User: The target is a copper chaperone: MELLIFCTDIKSRKKVRSISPTFNKHSDIINWSVDIEDIDNVLRIEATENLSEDDVINLVQTKGFFIQPLSD
The starting antibody Fv, numbered sequentially along each chain, is: VH: QLQLQESGPGLVKPSETLTLTCTVSGGSIEEGVADWVWIRQPPGKGLEWIGHIDLDGKASYNPSLKSRVTVSVDTSKNQFSLKLNSVAATDTALYYCARVELESISDNREIWGQGTLVTVSS VL: QSALTQPASVSGSPGQSITISCTGTSSDIGDDNLVSWYQQHPGKAPELMIYKDKFRPSGVSDRFSGSKSGNTASLTISGLQAEDEADYYCSSGEGLLNGVFGGGTKLTVL

Expert: Every structure and binding outcome here comes from prediction rather than measurement.

User: What does swapping heavy Val33 to Asp do?

Expert: Predicted binding stays about level, so the baseline keeps Val. In CDR-H1, Val rests against target Arg13, Val16 and Arg17. Asp forms a salt bridge with Arg17 but gives up the other contacts, so the added charge pairing may only offset the lost packing.

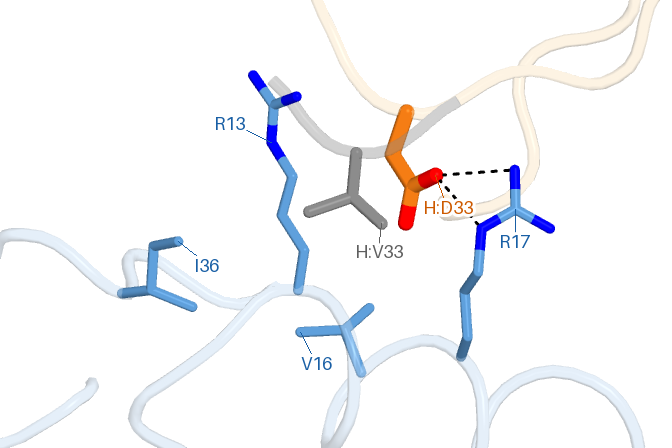
Heavy Val33 to Asp, with the old side chain gray, the new one orange, and target Arg13, Val16, Arg17 and Ile36 blue. The close-ups each come from a single predicted structure, whose polar contacts are dashed; the text follows the consensus of the predictions, so the two can differ.

User: How about light Glu94 to Thr?

Expert: That is a predicted gain, and Thr joins the baseline. This CDR-L3 Glu only grazes target Pro21 and Lys25, and Thr makes no lasting contact. The benefit may be indirect: the heavy Leu102 backbone gains a hydrogen bond to target Asn24, while heavy Glu103 settles against target Trp32 and Ser33, losing its backbone pairing with target Val34.

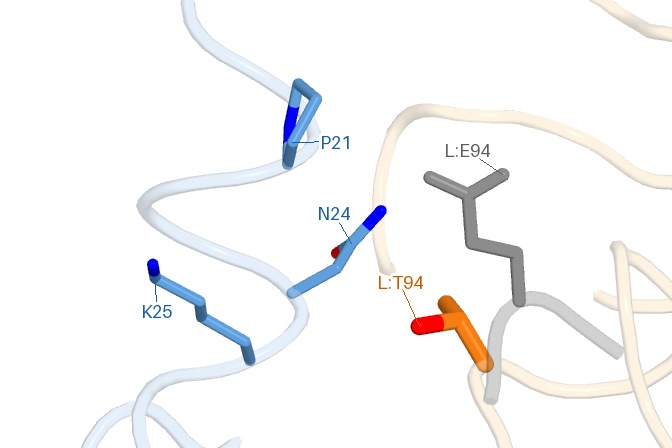
Light Glu94 to Thr beside target Pro21, Asn24 and Lys25.

User: And heavy Glu103 to Gln?

Expert: Another predicted gain, also carried forward. Both versions of this CDR-H3 residue lie against target Val16, Trp32 and Ser33 and hydrogen-bond to the target Val34 backbone. Heavy Leu102 loses a backbone bond to target Ser20. These contacts don't explain the gain, though a neutral amide may suit the partly nonpolar site better than a charge.

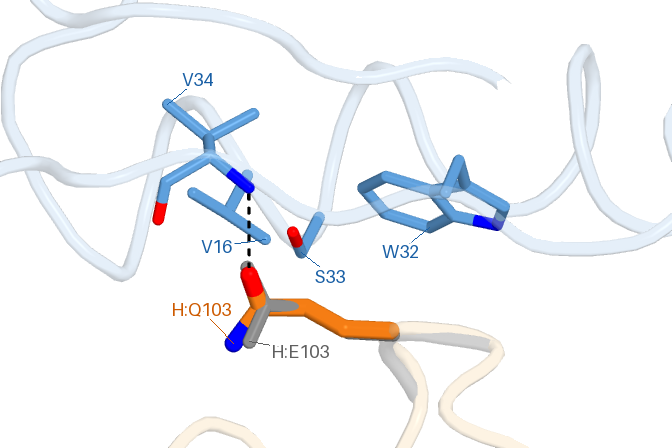
Heavy Glu103 to Gln with target Val16, Trp32, Ser33 and Val34.

User: What happens with light Lys52 to Leu?

Expert: It brings a predicted loss, so Lys stays. From CDR-L2, Lys hydrogen-bonds to the backbone of target Phe23, His26 and Ile29. Leu still touches target Asn24, but its side chain cannot donate hydrogen bonds. The pose shifts, plausibly because that anchor is gone.

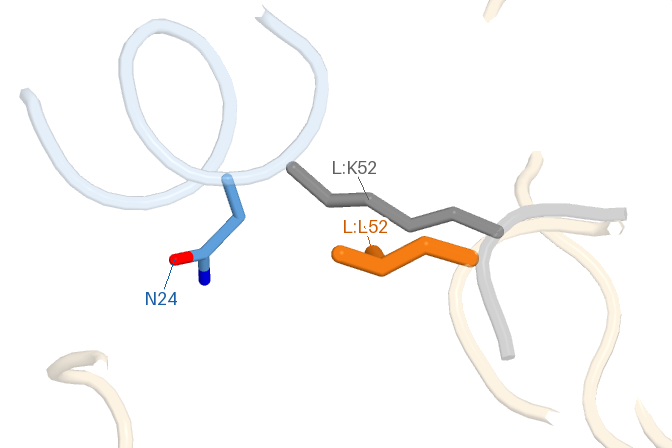
Light Lys52 to Leu near target Asn24, with the old binder laid onto the new pose.

User: What about heavy Glu30 to Asp together with heavy Leu102 to Pro?

Expert: The pair gives a large predicted loss and is dropped. Their respective backbone bonds to target Arg13 and Asn24 survive, but Pro lacks Leu's contact with target Arg17, which heavy Val33 also loses. Thinner packing on that helix may matter, though this step cannot separate the swaps.

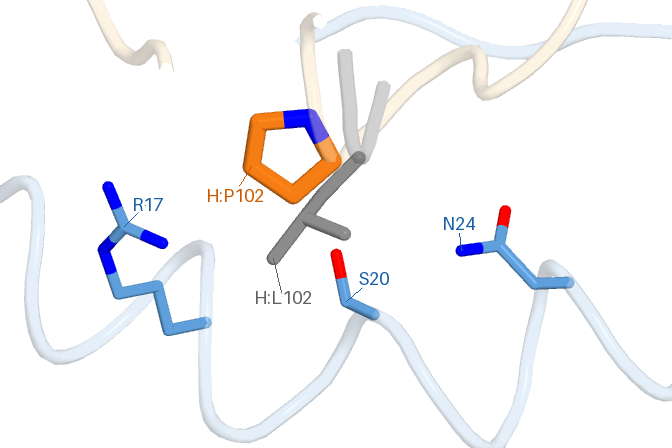
Heavy Leu102 to Pro beside target Arg17, Ser20 and Asn24.

User: And heavy Ser104 to Met with heavy Ile105 to Asn?

Expert: The prediction is essentially unchanged, and neither is kept. In CDR-H3, Met gives up Ser's hydrogen bonds to target Ile30 and Asn31, retains the backbone pairing with target Trp32 and reaches target Asn24, perhaps an even trade. Heavy position 105 only brushes the target as either Ile or Asn.

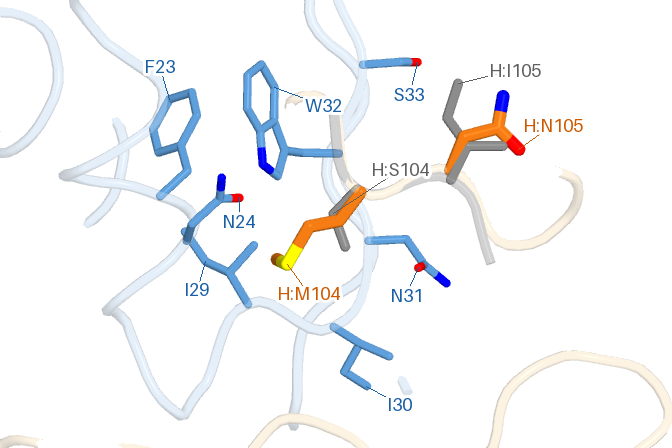
Heavy Ser104 to Met and Ile105 to Asn amid target residues including Asn24, Ile30, Asn31 and Trp32.

User: What does heavy Glu30 to Asp do alone?

Expert: It is neutral in the prediction, so Glu remains. This CDR-H1 position bonds to target Arg13 through its backbone, which either residue supplies. That points to heavy Pro102 as the likely cause of the earlier pair's loss.

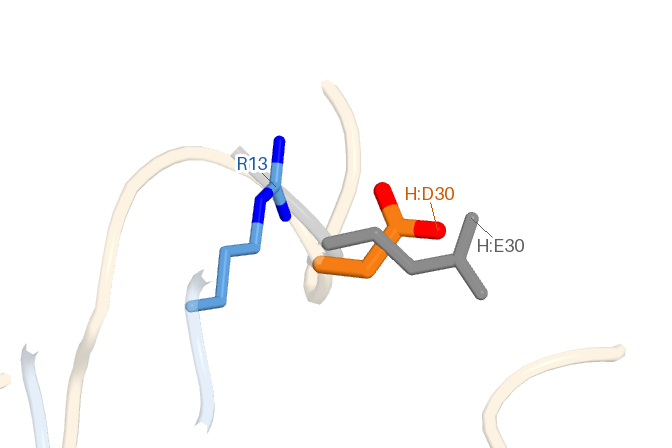
Heavy Glu30 to Asp next to target Arg13.

User: How does heavy Gln103 to Trp fare?

Expert: A large predicted loss follows, and the baseline stands. Trp still meets target Val16, Trp32 and Ser33, but the hydrogen bond to the target Val34 backbone disappears, as does heavy Ser104's bond to target Asn31. Bulk seems a poor substitute for a well-placed polar group.

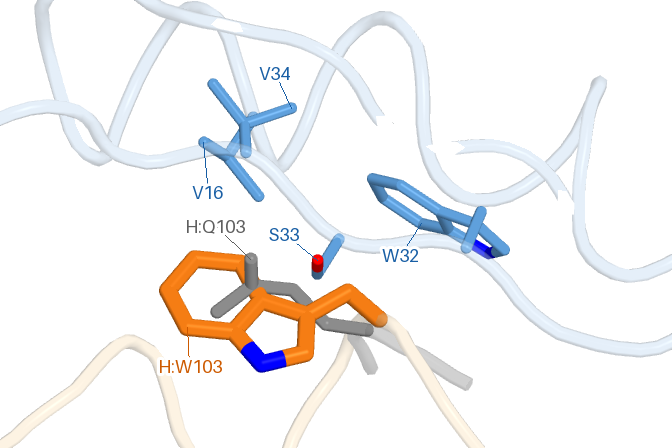
Heavy Gln103 to Trp among target Val16, Trp32, Ser33 and Val34.

User: What about heavy Leu102 to Pro plus heavy Gln103 to Gly?

Expert: The predicted loss is large, so both are discarded. Pro trades target Arg17 for Trp32. Gly pairs with the target Trp32 backbone but has no side chain to cover target Val16 or bond to Val34. New contacts elsewhere, including heavy Val33 against target Ile36, apparently fail to compensate.

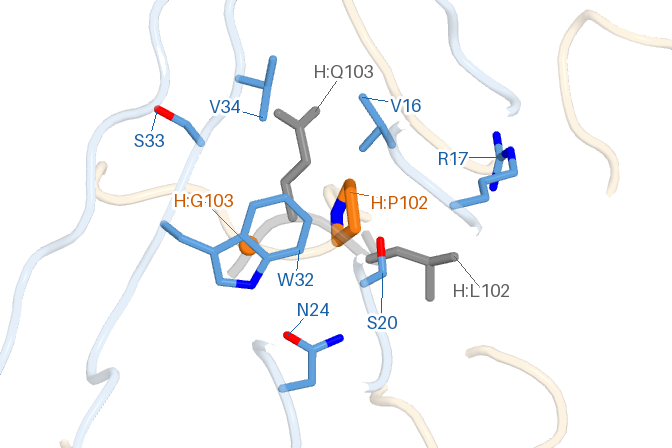
Heavy Leu102 to Pro and Gln103 to Gly with target residues including Val16, Arg17, Trp32 and Val34.

User: And heavy Gln103 to Gly with heavy Ile105 to Pro?

Expert: This step is a predicted loss and is not adopted. Gly merely skims target Trp32, forfeiting Gln's packing and hydrogen bond, while Pro, like Ile, hardly reaches the target. The missing Gln side chain is the likelier cause, although neither swap is isolated.

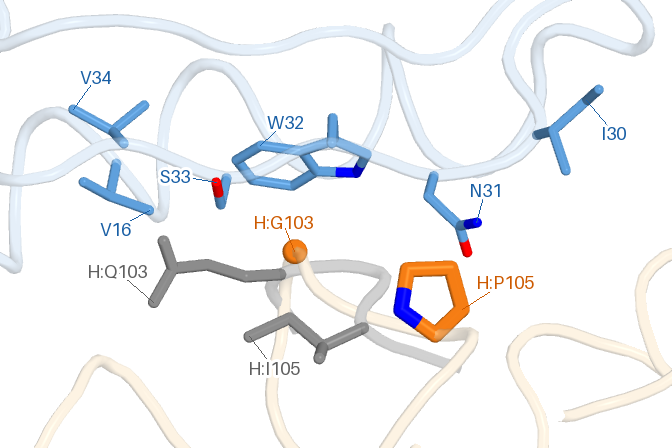
Heavy Gln103 to Gly and Ile105 to Pro near target Val16 and Ile30 through Val34.

User: What comes of heavy Leu102 to Trp?

Expert: Leu stays, because Trp produces a large predicted loss. Trp touches target Arg17 and Ser20 and keeps the backbone bond to target Asn24. However, target Arg17 loses its packing with heavy Val33 and its bond to the heavy Ala34 backbone, suggesting that the big ring disturbs CDR-H1's hold.

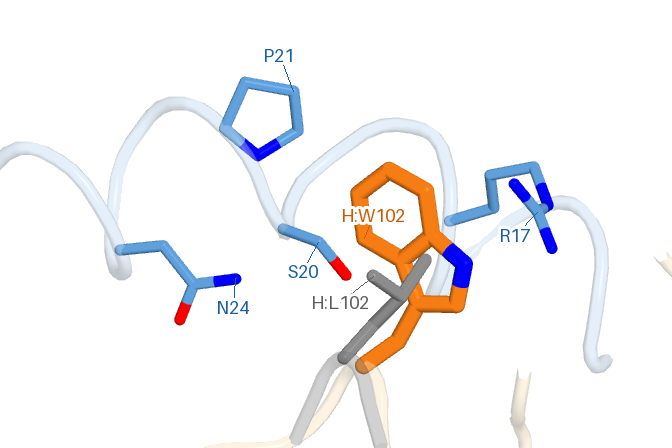
Heavy Leu102 to Trp alongside target Arg17, Ser20, Pro21 and Asn24.

User: How about heavy Asp54 to Glu?

Expert: Predicted binding holds steady, and Asp is retained. Either acid in CDR-H2 lies against target Arg17 and forms a salt bridge with it, so the extra length seems to add nothing.

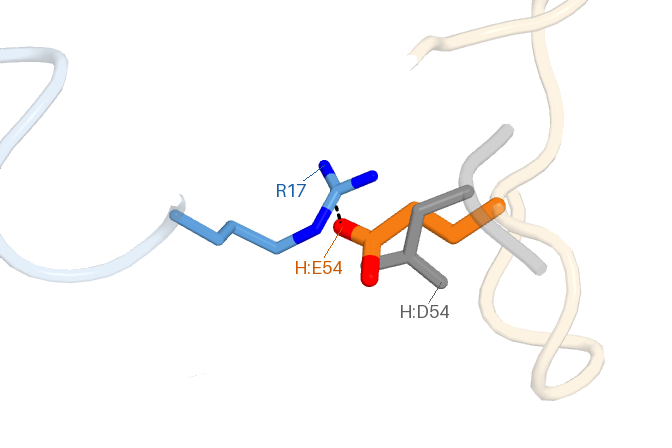
Heavy Asp54 to Glu beside target Arg17.

User: And heavy Gln103 to Glu with heavy Ser104 to Met?

Expert: It is a predicted tie, leaving the baseline alone. Glu preserves Gln's contacts, while Met again exchanges Ser's side-chain hydrogen bonds for contact with target Asn24. The contacts don't explain why undoing the earlier Gln gain has no clear cost alongside Met.

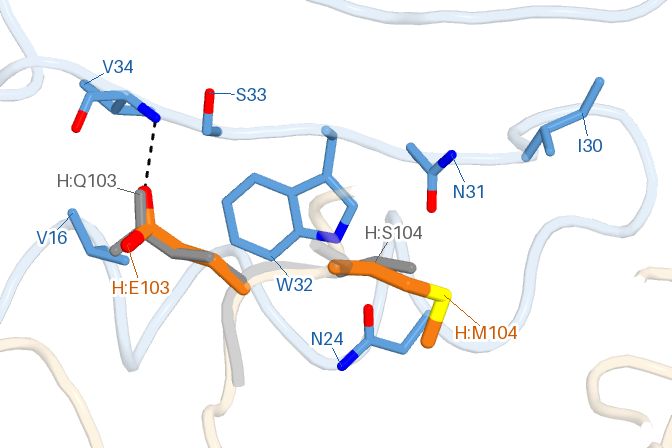
Heavy Gln103 to Glu and Ser104 to Met with target Val16, Asn24 and Ile30 through Val34.

User: What does light Phe55 to Asn do?

Expert: The result is a predicted loss, so Phe stays in CDR-L2. Both residues touch target Ile30, but a small polar amide probably covers that hydrophobic side chain less well than a ring. Light Tyr51 also loses its hydrogen bond to the target Ile30 backbone.

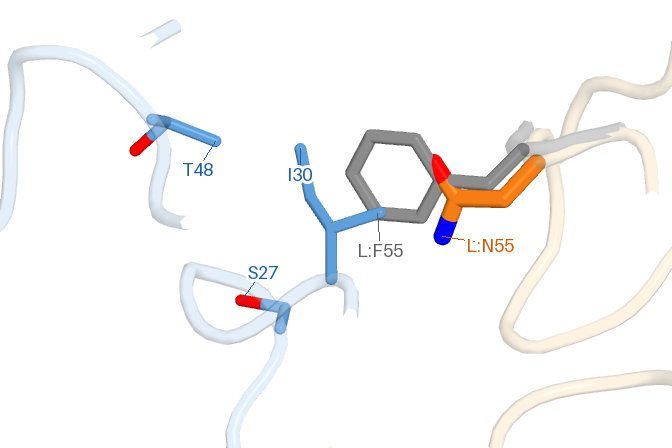
Light Phe55 to Asn near target Ser27, Ile30 and Thr48.

User: What about heavy Ser104 to Phe with light Gly95 to Phe?

Expert: Together they yield a predicted gain and enter the baseline. Heavy Phe104 sheds Ser's side-chain hydrogen bonds, keeps the backbone pairing with target Trp32 and leans on target Ser33. In CDR-L3, light Phe95 reaches target Asn24, where Gly has no stable contact. Heavy Ile105 now engages target Ile30 and Asn31, though light Tyr51 loses its bond to Asn31. Broader packing may explain the gain, but neither swap can take sole credit.

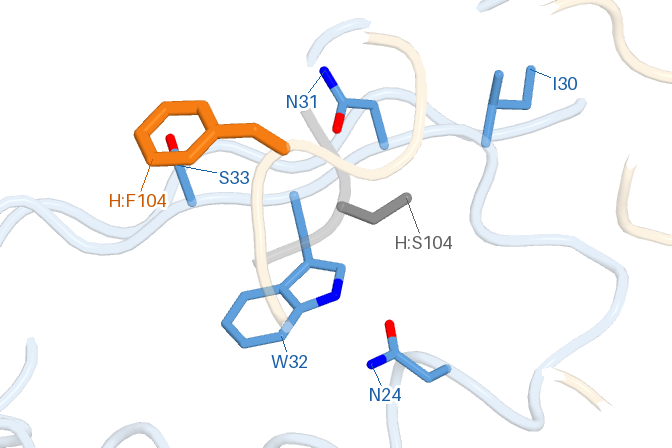
Heavy Ser104 to Phe with target Asn24 and Ile30 through Ser33.

User: Which design is best overall?

Expert: The one carrying light Glu94 to Thr, light Gly95 to Phe, heavy Glu103 to Gln and heavy Ser104 to Phe. It shows a large predicted gain over the start, with a confidently modelled interface.

Its sequence is: VH: QLQLQESGPGLVKPSETLTLTCTVSGGSIEEGVADWVWIRQPPGKGLEWIGHIDLDGKASYNPSLKSRVTVSVDTSKNQFSLKLNSVAATDTALYYCARVELQFISDNREIWGQGTLVTVSS VL: QSALTQPASVSGSPGQSITISCTGTSSDIGDDNLVSWYQQHPGKAPELMIYKDKFRPSGVSDRFSGSKSGNTASLTISGLQAEDEADYYCSSGTFLLNGVFGGGTKLTVL

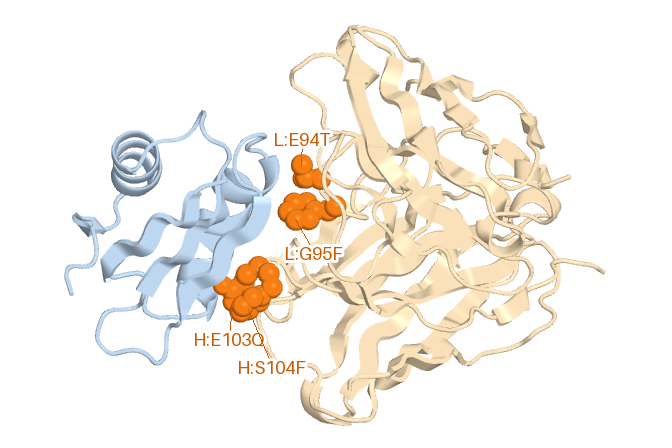
The whole final complex, with the target pale blue, the binder pale orange and the changed side chains as orange spheres.

User: What does this target want from a binder?

Expert: At the target's helix, the predictions favor surrounding Arg17 with acids, at heavy 35 and 54, and with moderately sized aliphatic side chains, heavy Val33 and Leu102. Asp and Glu serve about equally at heavy 54.

Along the target's strand from Ile30 to Val34, they favor Gln at heavy 103, which both packs and hydrogen-bonds, and backbone pairing from heavy 104, which persists with Ser, Met or Phe. Phe there is favored in combination with light Phe95 against target Asn24. The light chain also supplies Lys52 as a donor to the target's backbone, and Tyr51 and aromatic Phe55 at target Ile30.

The predictions argue against Trp and probably Pro at heavy 102, Trp and probably Gly at heavy 103, Leu at light 52, and Asn at light 55.